# Editing an antibody Fv against an acidic Hsp20 surface

The site on this Hsp20/alpha crystallin family protein from Halobacteria poses a mixed chemical problem. Its strands carry small hydrophobic side chains among many carboxylates, so a binder must cover the greasy patches while leaving each nearby acid with water or a polar partner. The structures and outcomes described here all come from prediction rather than experiment.

Target sequence: MNLTQITDGEPVLRRYEYPNRWVIAADLGVDDELVSVDTVGETAIVVVDRDDVDAETEIELPGPAADATVNNGVLTIEVAK

Starting Fv: VH: QVQLVQSGAEVKKPGSSVKVSCKASGGTFSKLAFSWVRQAPGQGLEWMGWIDVSNGKTNYAQKFQGRVIITADESSNTAYMELNSLKSEDTAVYYCAKLVIIKYRRRGRAPIMFFEIWGQGTMVTVSS VL: DIVLTQTPLSLPVSLGDQASISCRSSQSLVQLGNPDNLHWYLQKPGQSPKLLIYKVSSRLSGVPDRFSGSGSGTDFTLKISRVEAEDLGVYFCSQVDRDQRLTFGAGTKLELK

Backbone model:
Amino acid sequence: MNLTQITDGEPVLRRYEYPNRWVIAADLGVDDELVSVDTVGETAIVVVDRDDVDAETEIELPGPAADATVNNGVLTIEVAK
Amino acid sequence: QVQLVQSGAEVKKPGSSVKVSCKASGGTFSKLAFSWVRQAPGQGLEWMGWIDVSNGKTNYAQKFQGRVIITADESSNTAYMELNSLKSEDTAVYYCAKLVIIKYRRRGRAPIMFFEIWGQGTMVTVSS
Amino acid sequence: DIVLTQTPLSLPVSLGDQASISCRSSQSLVQLGNPDNLHWYLQKPGQSPKLLIYKVSSRLSGVPDRFSGSGSGTDFTLKISRVEAEDLGVYFCSQVDRDQRLTFGAGTKLELK
Repeated sequence: MNLTQITDGEPVLRRYEYPNRWVIAADLGVDDELVSVDTVGETAIVVVDRDDVDAETEIELPGPAADATVNNGVLTIEVAK
Repeated sequence: QVQLVQSGAEVKKPGSSVKVSCKASGGTFSKLAFSWVRQAPGQGLEWMGWIDVSNGKTNYAQKFQGRVIITADESSNTAYMELNSLKSEDTAVYYCAKLVIIKYRRRGRAPIMFFEIWGQGTMVTVSS
Repeated sequence: DIVLTQTPLSLPVSLGDQASISCRSSQSLVQLGNPDNLHWYLQKPGQSPKLLIYKVSSRLSGVPDRFSGSGSGTDFTLKISRVEAEDLGVYFCSQVDRDQRLTFGAGTKLELK
């Protein structure tokens, strides 16, 4: 499995390829309540509150997201193949 | 990918009501938001209102306040727009659209909102 | 009420031309609470509108790079570097106010000469 780091240097972003889907995961290291995620086309838009400053990043996906969740500080994005 | 399929064309008399449906497939319905936009023949786009299914919040254009009701039914994965007291000037194509909302925690920073995916439109004709 | 003024309302072109469409807001988007709340849609003849560009300059996946968006404050521009037949239709800009209510510009019709 090829692991790709595509974040801005703090969280490690990992891509997992399965027969019918991709899974993209990142440990954001913050409480879930501090994270906002939505998707548009093949892009995930992630906003993280860090000490009253919103940090915003965009993650390019291998396709349109089927689901995006944050649980226990881990962002998980599923993309159907 | 989310897909939106709307109910069929309707012909209505003045004074009646119409309820247009927008069935979503793909994605997780409880995390979606929907907007309704209409277009009178030969005219531009007119925003009517939105619903955020995740929290049940709605917002309506002032022009339609009191006449439009936007709802969502999670059991059928369907959003609805009901327009009451119809007039001939309500003749239009009515679109539903998937609303993207990017929320920020910083005080005073408004959310980014735009329409990613649109339904095929529902023609509503109001005539006597 | 926030007004988006699009110019021109009609833009006749030949294929291969560069096209430029203006969208001006009656109030600065910074003052409305988010400077990036300007988005562009294309409605081709007989079709639903489709998203082209969000957040001023971000192209939706699959939108050709001949489309570019720019601007700030009150003044925004959509450019098409080389118009193709599939680009014909009506272009709309949109914005969001502090009450999270949306408006569209009146549209710019890109059409053949």

H: marks heavy-chain residues, L: marks light-chain residues, and unprefixed residues belong to the target. Numbering runs sequentially along each chain, not by an antibody scheme. The starting design binds in the model mainly through CDR-H3, with CDR-L2 and the adjoining framework alongside. Each step edits the reference, the best design so far, and is compared with it.

## Step 1: H:p.Glu116Met and L:p.Ser61Gln

With H:p.Glu116Met and L:p.Ser61Gln, predicted binding is reduced. H:Met116 still rests on Val40 but cannot reproduce the glutamate's hydrogen bond to the Gly41 backbone. L:Gln61 likewise touches Glu42 without the serine's bond to its backbone. These losses appear to outweigh a new H:Lys98 salt bridge to Asp38 and an L:Tyr54 hydrogen bond to Glu58.

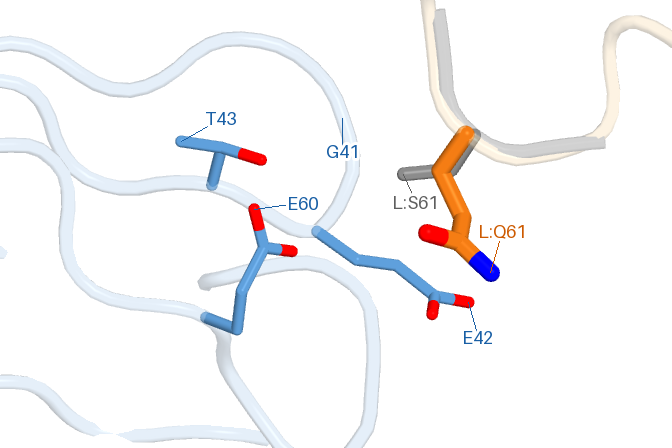
L:p.Ser61Gln near Gly41, Glu42 and Thr43, with the old side chain in gray, the new one in orange and target residues in blue. These views use one predicted model apiece and draw its polar contacts as dashes; some don't hold up in repeat predictions, and the text doesn't count them.

## Step 2: H:p.Tyr104Ser and L:p.Leu60Phe

The pair H:p.Tyr104Ser and L:p.Leu60Phe scores far below the reference. H:Tyr104 in CDR-H3 lies across Val47, Asp54 and Glu56 and hydrogen-bonds to Glu56, whereas serine offers only a bond to Asp54. The H:Ile101 backbone bond to Asp38 and the H:Arg109 salt bridge to Glu56 also disappear. L:Phe60 extends its contact from Val40 to Gly41, probably little compensation for the missing tyrosine ring.

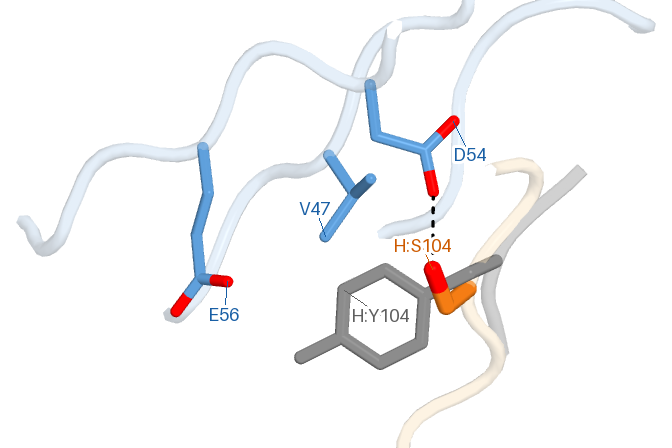
H:p.Tyr104Ser with Val47, Asp54 and Glu56.

## Step 3: L:p.Tyr54Val and L:p.Ser61Arg

L:p.Tyr54Val with L:p.Ser61Arg gives a large predicted loss. The complex cannot be modelled reliably, so the new contacts are unknown. The edits remove a framework ring that leans on Val40 and the CDR-L2 hydroxyl that bonds to the Glu42 backbone, and either could matter.

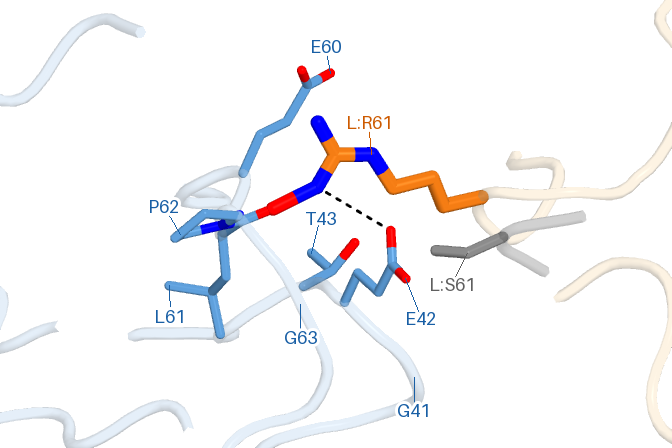
L:p.Ser61Arg beside Gly41, Glu42, Thr43 and Glu60.

## Step 4: L:p.Tyr54Gln and L:p.Lys55Arg

The design carrying L:p.Tyr54Gln and L:p.Lys55Arg is inferior by the score. L:Arg55 keeps the lysine's salt bridges to Glu56 and Glu58 and adds contact with Ile45. L:Gln54, however, only grazes Val40, Ile45 and Glu58. Replacing a broad ring with a flexible polar chain is the likelier cause, since it leaves Val40 less covered.

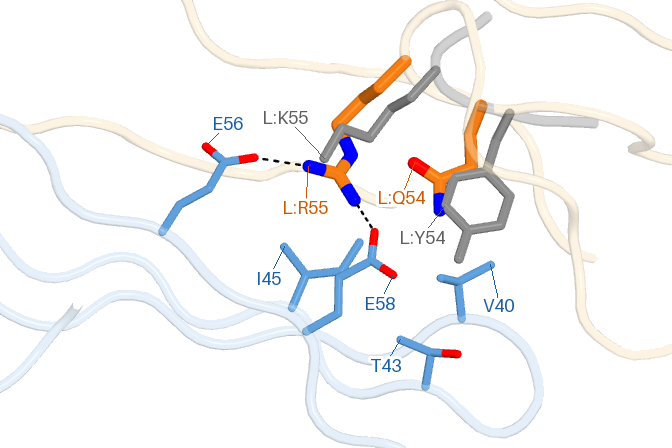
L:p.Tyr54Gln and L:p.Lys55Arg among Val40, Thr43, Ile45, Glu56 and Glu58.

## Step 5: H:p.Thr28Gly and H:p.Phe114Trp

Predicted binding is greatly reduced by H:p.Thr28Gly and H:p.Phe114Trp. Position H:28 in CDR-H1 gives up only a marginal contact with Asp67. H:Trp114 keeps the phenylalanine's contact with Val40 and reaches Ile45, as L:Tyr54 now does, but the H:Ile101 backbone bond to Asp38 is lost. The larger ring may push CDR-H3 off the target strand, although glycine could also loosen CDR-H1.

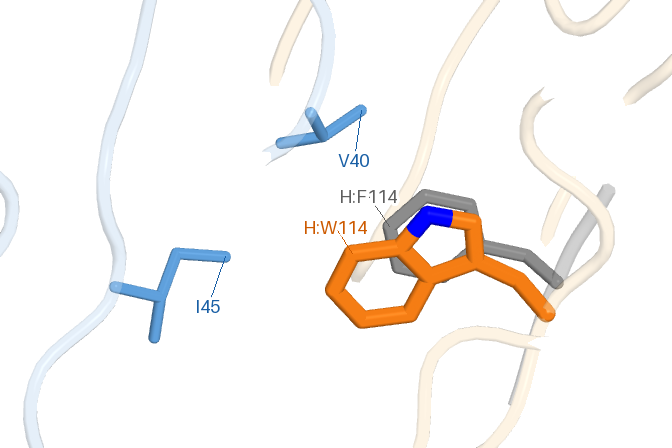
H:p.Phe114Trp with Val40 and Ile45.

## Step 6: H:p.Tyr104Ile and H:p.Phe114Tyr

H:p.Tyr104Ile together with H:p.Phe114Tyr is far inferior by the score, and no dependable binding geometry emerges. Isoleucine cannot supply the tyrosine's hydrogen bond to Glu56, while H:Tyr114 brings a hydroxyl to a position that faced hydrophobic Val40. Both are plausible costs, but they cannot be separated.

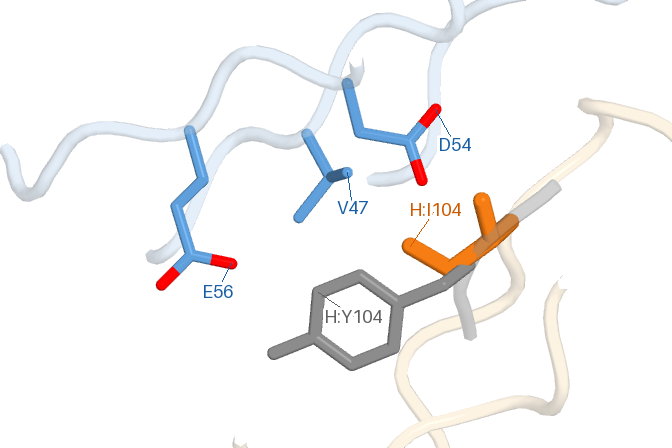
H:p.Tyr104Ile with Val47, Asp54 and Glu56.

## Step 7: H:p.Arg109Phe and H:p.Glu116Met

A predicted loss follows H:p.Arg109Phe and H:p.Glu116Met. The arginine's salt bridge to Glu56 goes, and phenylalanine finds no lasting partner. As in step 1, H:Met116 stays on Val40 without bonding to Gly41, and H:Lys98 pairs with Asp38. H:Ile102 gains contact with Asp38 and Val47, which apparently does not repay the lost polar interactions.

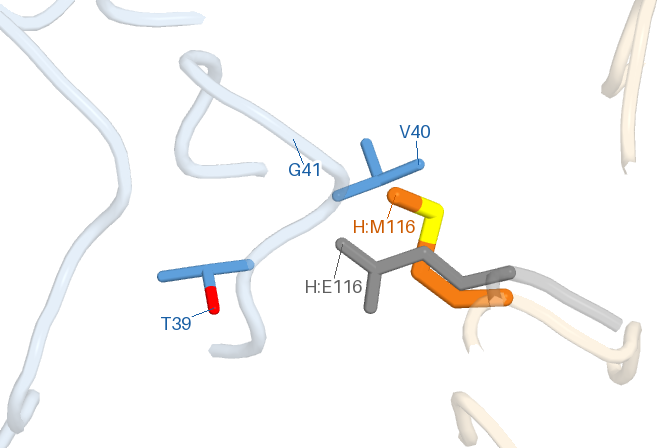
H:p.Glu116Met beside Thr39, Val40 and Gly41.

## Step 8: H:p.Thr28Ile and L:p.Tyr54Leu

Combining H:p.Thr28Ile with L:p.Tyr54Leu scores far below the reference and leaves the Fv's placement uncertain. H:Thr28 only brushes Asp67, so suspicion falls on the loss of L:Tyr54 from Val40. With valine and glutamine also appearing in losing designs, the pattern suggests that this position needs the ring's shape, beyond simple hydrophobicity.

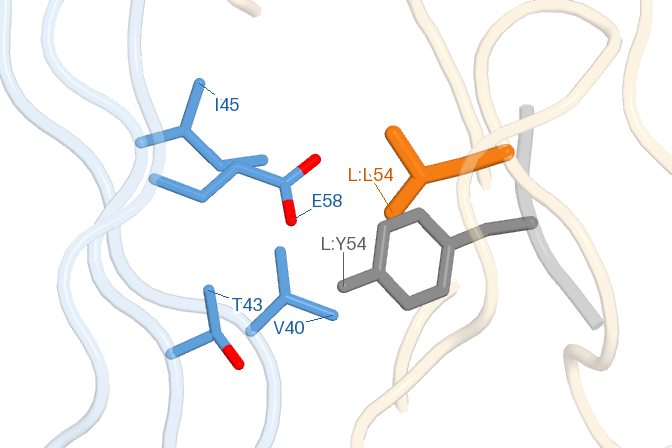
L:p.Tyr54Leu with Val40, Thr43, Ile45 and Glu58.

## Step 9: H:p.Tyr104Lys and L:p.Ser61Trp

H:p.Tyr104Lys and L:p.Ser61Trp produce a large predicted loss. H:Lys104 touches Val47 and forms a salt bridge to Glu56, but it leaves Asp54, and H:Arg109 loses its own bridge to Glu56. L:Trp61 meets Glu42 without the backbone bond. Contacts of H:Gln1 with Pro64 and H:Arg105 with Leu34 also vanish. The new charge may merely displace an existing partner.

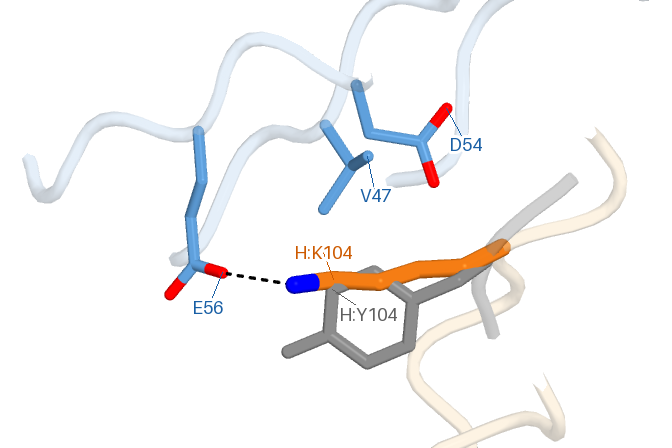
H:p.Tyr104Lys with Val47, Asp54 and Glu56.

## Step 10: H:p.Tyr104Asn and L:p.Ser61His

With H:p.Tyr104Asn and L:p.Ser61His, the design is far inferior by the score and has no trustworthy modelled interface. Asparagine probably lacks the length and surface to span Val47 and Glu56. Histidine, like the other larger residues tried at L:61, may be unable to reach the Glu42 backbone as serine does.

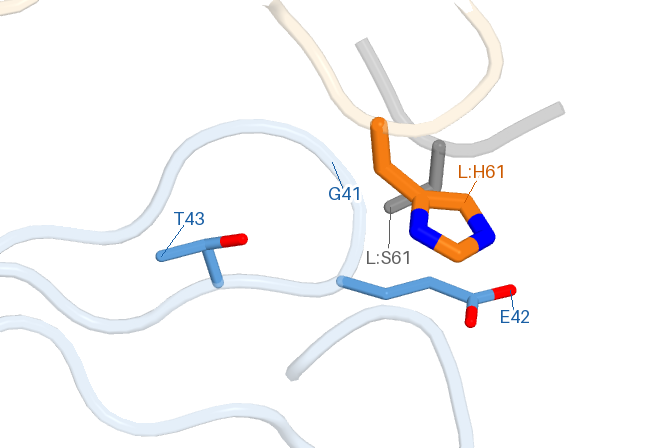
L:p.Ser61His near Gly41, Glu42 and Thr43.

## Step 11: H:p.Lys31Asn and L:p.Asn37Gly

Predicted binding is improved by H:p.Lys31Asn and L:p.Asn37Gly. In CDR-H1, a salt bridge to Asp67 and a bond to the Ala68 backbone give way to an asparagine hydrogen bond to Asp67. Position L:37 in CDR-L1 has no persistent target contact before or after. H:Ile102 gains contact with Asp38, while H:Arg109 loses its bridge to Glu56. These contacts do not explain the gain. Both edits enter the reference.

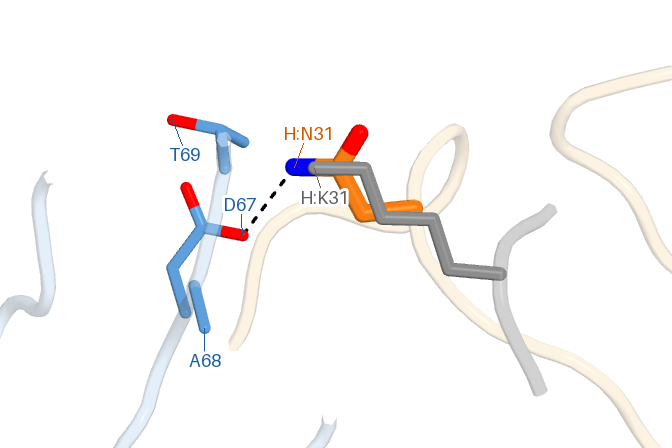
H:p.Lys31Asn beside Asp67, Ala68 and Thr69.

## Step 12: H:p.Ile102Val and H:p.Arg107Pro

H:p.Ile102Val with H:p.Arg107Pro scores above the new reference. The smaller valine keeps Asp38, Ile45 and Val47 and adds Ser36. Elsewhere, H:Arg106 settles against Asp54, H:Phe114 reaches Ile45, and L:Tyr54 hydrogen-bonds to Thr43. Neither residue at H:107 holds the target. Valine may let CDR-H3 sit closer, and proline may stiffen the loop. Both are carried forward.

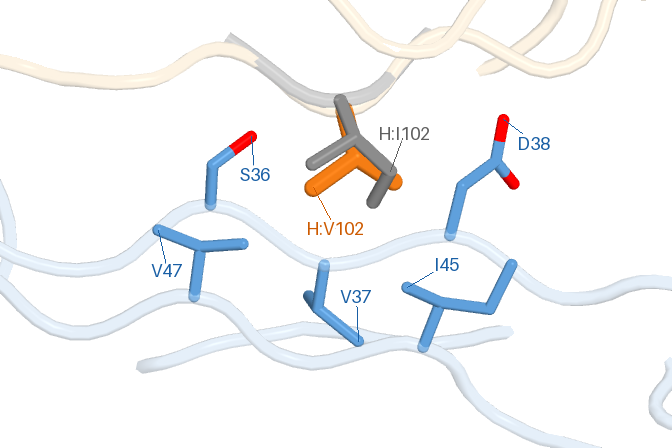
H:p.Ile102Val among Ser36, Val37, Asp38, Ile45 and Val47.

## Step 13: H:p.Ile101Leu and H:p.Arg106Lys

After H:p.Ile101Leu and H:p.Arg106Lys, predicted binding is essentially unchanged. H:Leu101 preserves the backbone bond to Asp38, and H:Lys106 preserves the one to Asp54, although the arginine's contacts with Asp52 and the L:Lys55 bridge to Glu58 are lost. Main-chain bonding may explain why these conservative swaps are tolerated. Neither is retained.

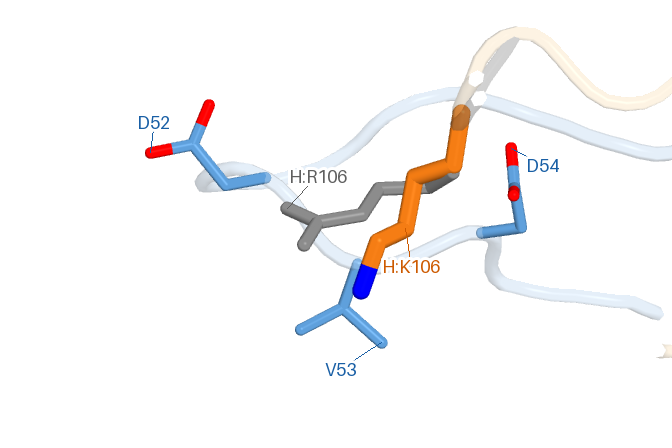
H:p.Arg106Lys with Asp52, Val53 and Asp54.

## Step 14: L:p.Asp36Asn and L:p.Ser58Asn

L:p.Asp36Asn and L:p.Ser58Asn yield a predicted gain. L:Asp36 in CDR-L1 sits close to the like-charged Glu56, and its neutral replacement makes no stable contact. Position L:58 only skims Glu58 with either side chain. Relief of charge repulsion is the likely explanation, though neither edit is tested alone. Both join the reference.

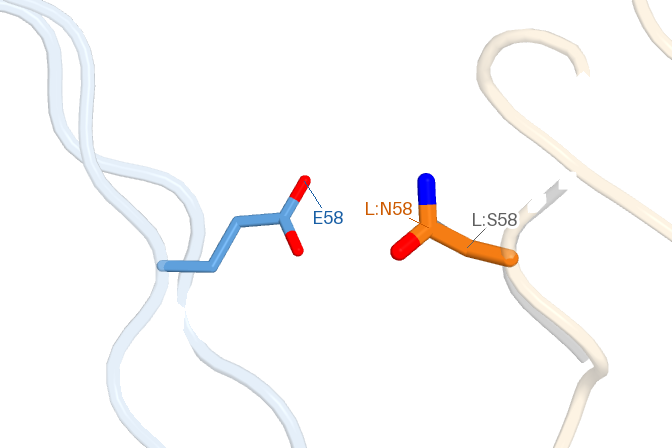
L:p.Ser58Asn near Glu58.

## Step 15: H:p.Lys98Leu and H:p.Tyr104His

The pair H:p.Lys98Leu and H:p.Tyr104His scores far below the reference, and the prediction cannot place the Fv with assurance. H:Lys98 at the base of CDR-H3 has only faint contact with Thr39, though it may support the loop. Histidine keeps a ring at H:104 but may be too short and polar to cover Val47 while reaching Glu56.

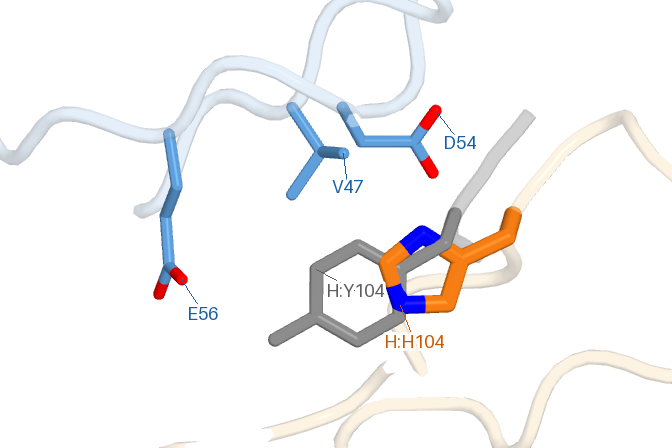
H:p.Tyr104His with Val47, Asp54 and Glu56.

## Step 16: H:p.Tyr104Lys and H:p.Arg106Ala

H:p.Tyr104Lys with H:p.Arg106Ala is inferior by the score. H:Lys104 contacts Val47 and Asp54 and forms a salt bridge to Glu56. H:Ala106 merely touches Asp52, giving up the arginine's bridges to Asp49 and Asp52 and its backbone-mediated bonds. H:Arg105 loses Leu34 and its backbone bond to Asp54. New contacts of H:Arg109 with Asp52 and H:Ile112 with Glu56 seem insufficient to replace this network.

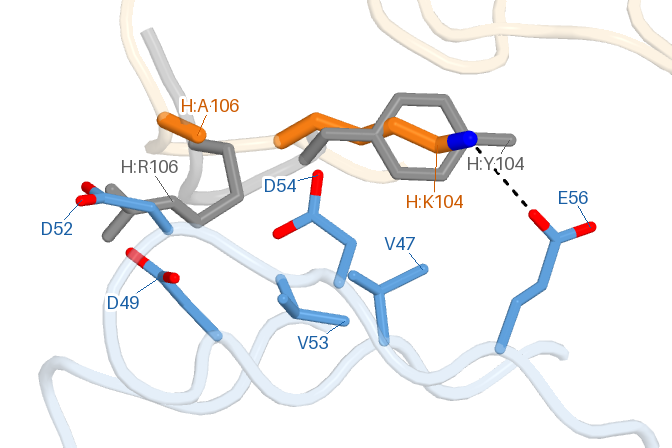
H:p.Tyr104Lys and H:p.Arg106Ala among Val47, Asp49, Asp52, Asp54 and Glu56.

## The resulting design

The best design is the reference from step 14, which scores far above the start and has a confidently predicted interface. It carries H:p.Lys31Asn, H:p.Ile102Val, H:p.Arg107Pro, L:p.Asp36Asn, L:p.Asn37Gly and L:p.Ser58Asn.

Final Fv: VH: QVQLVQSGAEVKKPGSSVKVSCKASGGTFSNLAFSWVRQAPGQGLEWMGWIDVSNGKTNYAQKFQGRVIITADESSNTAYMELNSLKSEDTAVYYCAKLVIVKYRRPGRAPIMFFEIWGQGTMVTVSS VL: DIVLTQTPLSLPVSLGDQASISCRSSQSLVQLGNPNGLHWYLQKPGQSPKLLIYKVSNRLSGVPDRFSGSGSGTDFTLKISRVEAEDLGVYFCSQVDRDQRLTFGAGTKLELK

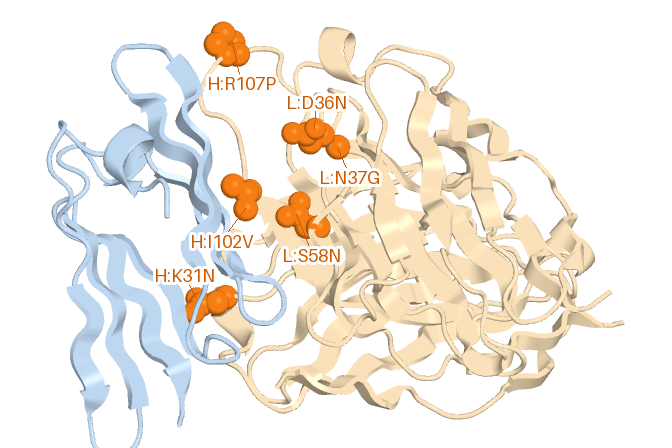
The whole final complex, with the target in pale blue, the binder in pale orange and side chains that differ from the start as orange spheres.

## What the target wants from a binder

Because every step combines edits, preferences at single positions are inferences. The predictions favor a CDR-H3 that follows the target strand, with backbone bonds from H:Ile101 to Asp38 and H:Lys103 to Ser36, and compact hydrophobic residues at H:100 and H:102. They favor aromatic cover of the hydrophobic patch: H:Tyr104 over Val47 with its hydroxyl on Glu56, and H:Phe114 and L:Tyr54 over Val40 and Ile45.

Around this core, they favor basic side chains facing the acids: H:Arg106 at Asp49 and Asp52, H:Arg109 at Asp54, and L:Lys55 at Glu56 and Glu58. H:Arg105 helps anchor the loop at Glu33, Leu34 and Asp54, while neutral H:Asn31 suffices at Asp67.

The predictions argue against replacing either tyrosine, enlarging H:Phe114, trading H:Glu116 and its bond to Gly41 for methionine, putting bulk at L:61, or leaving an acid at L:36 near Glu56. Despite the target's acidity, added positive charge is no reliable route to a predicted gain, and the better designs keep the aromatic core intact while adjusting the loops around it.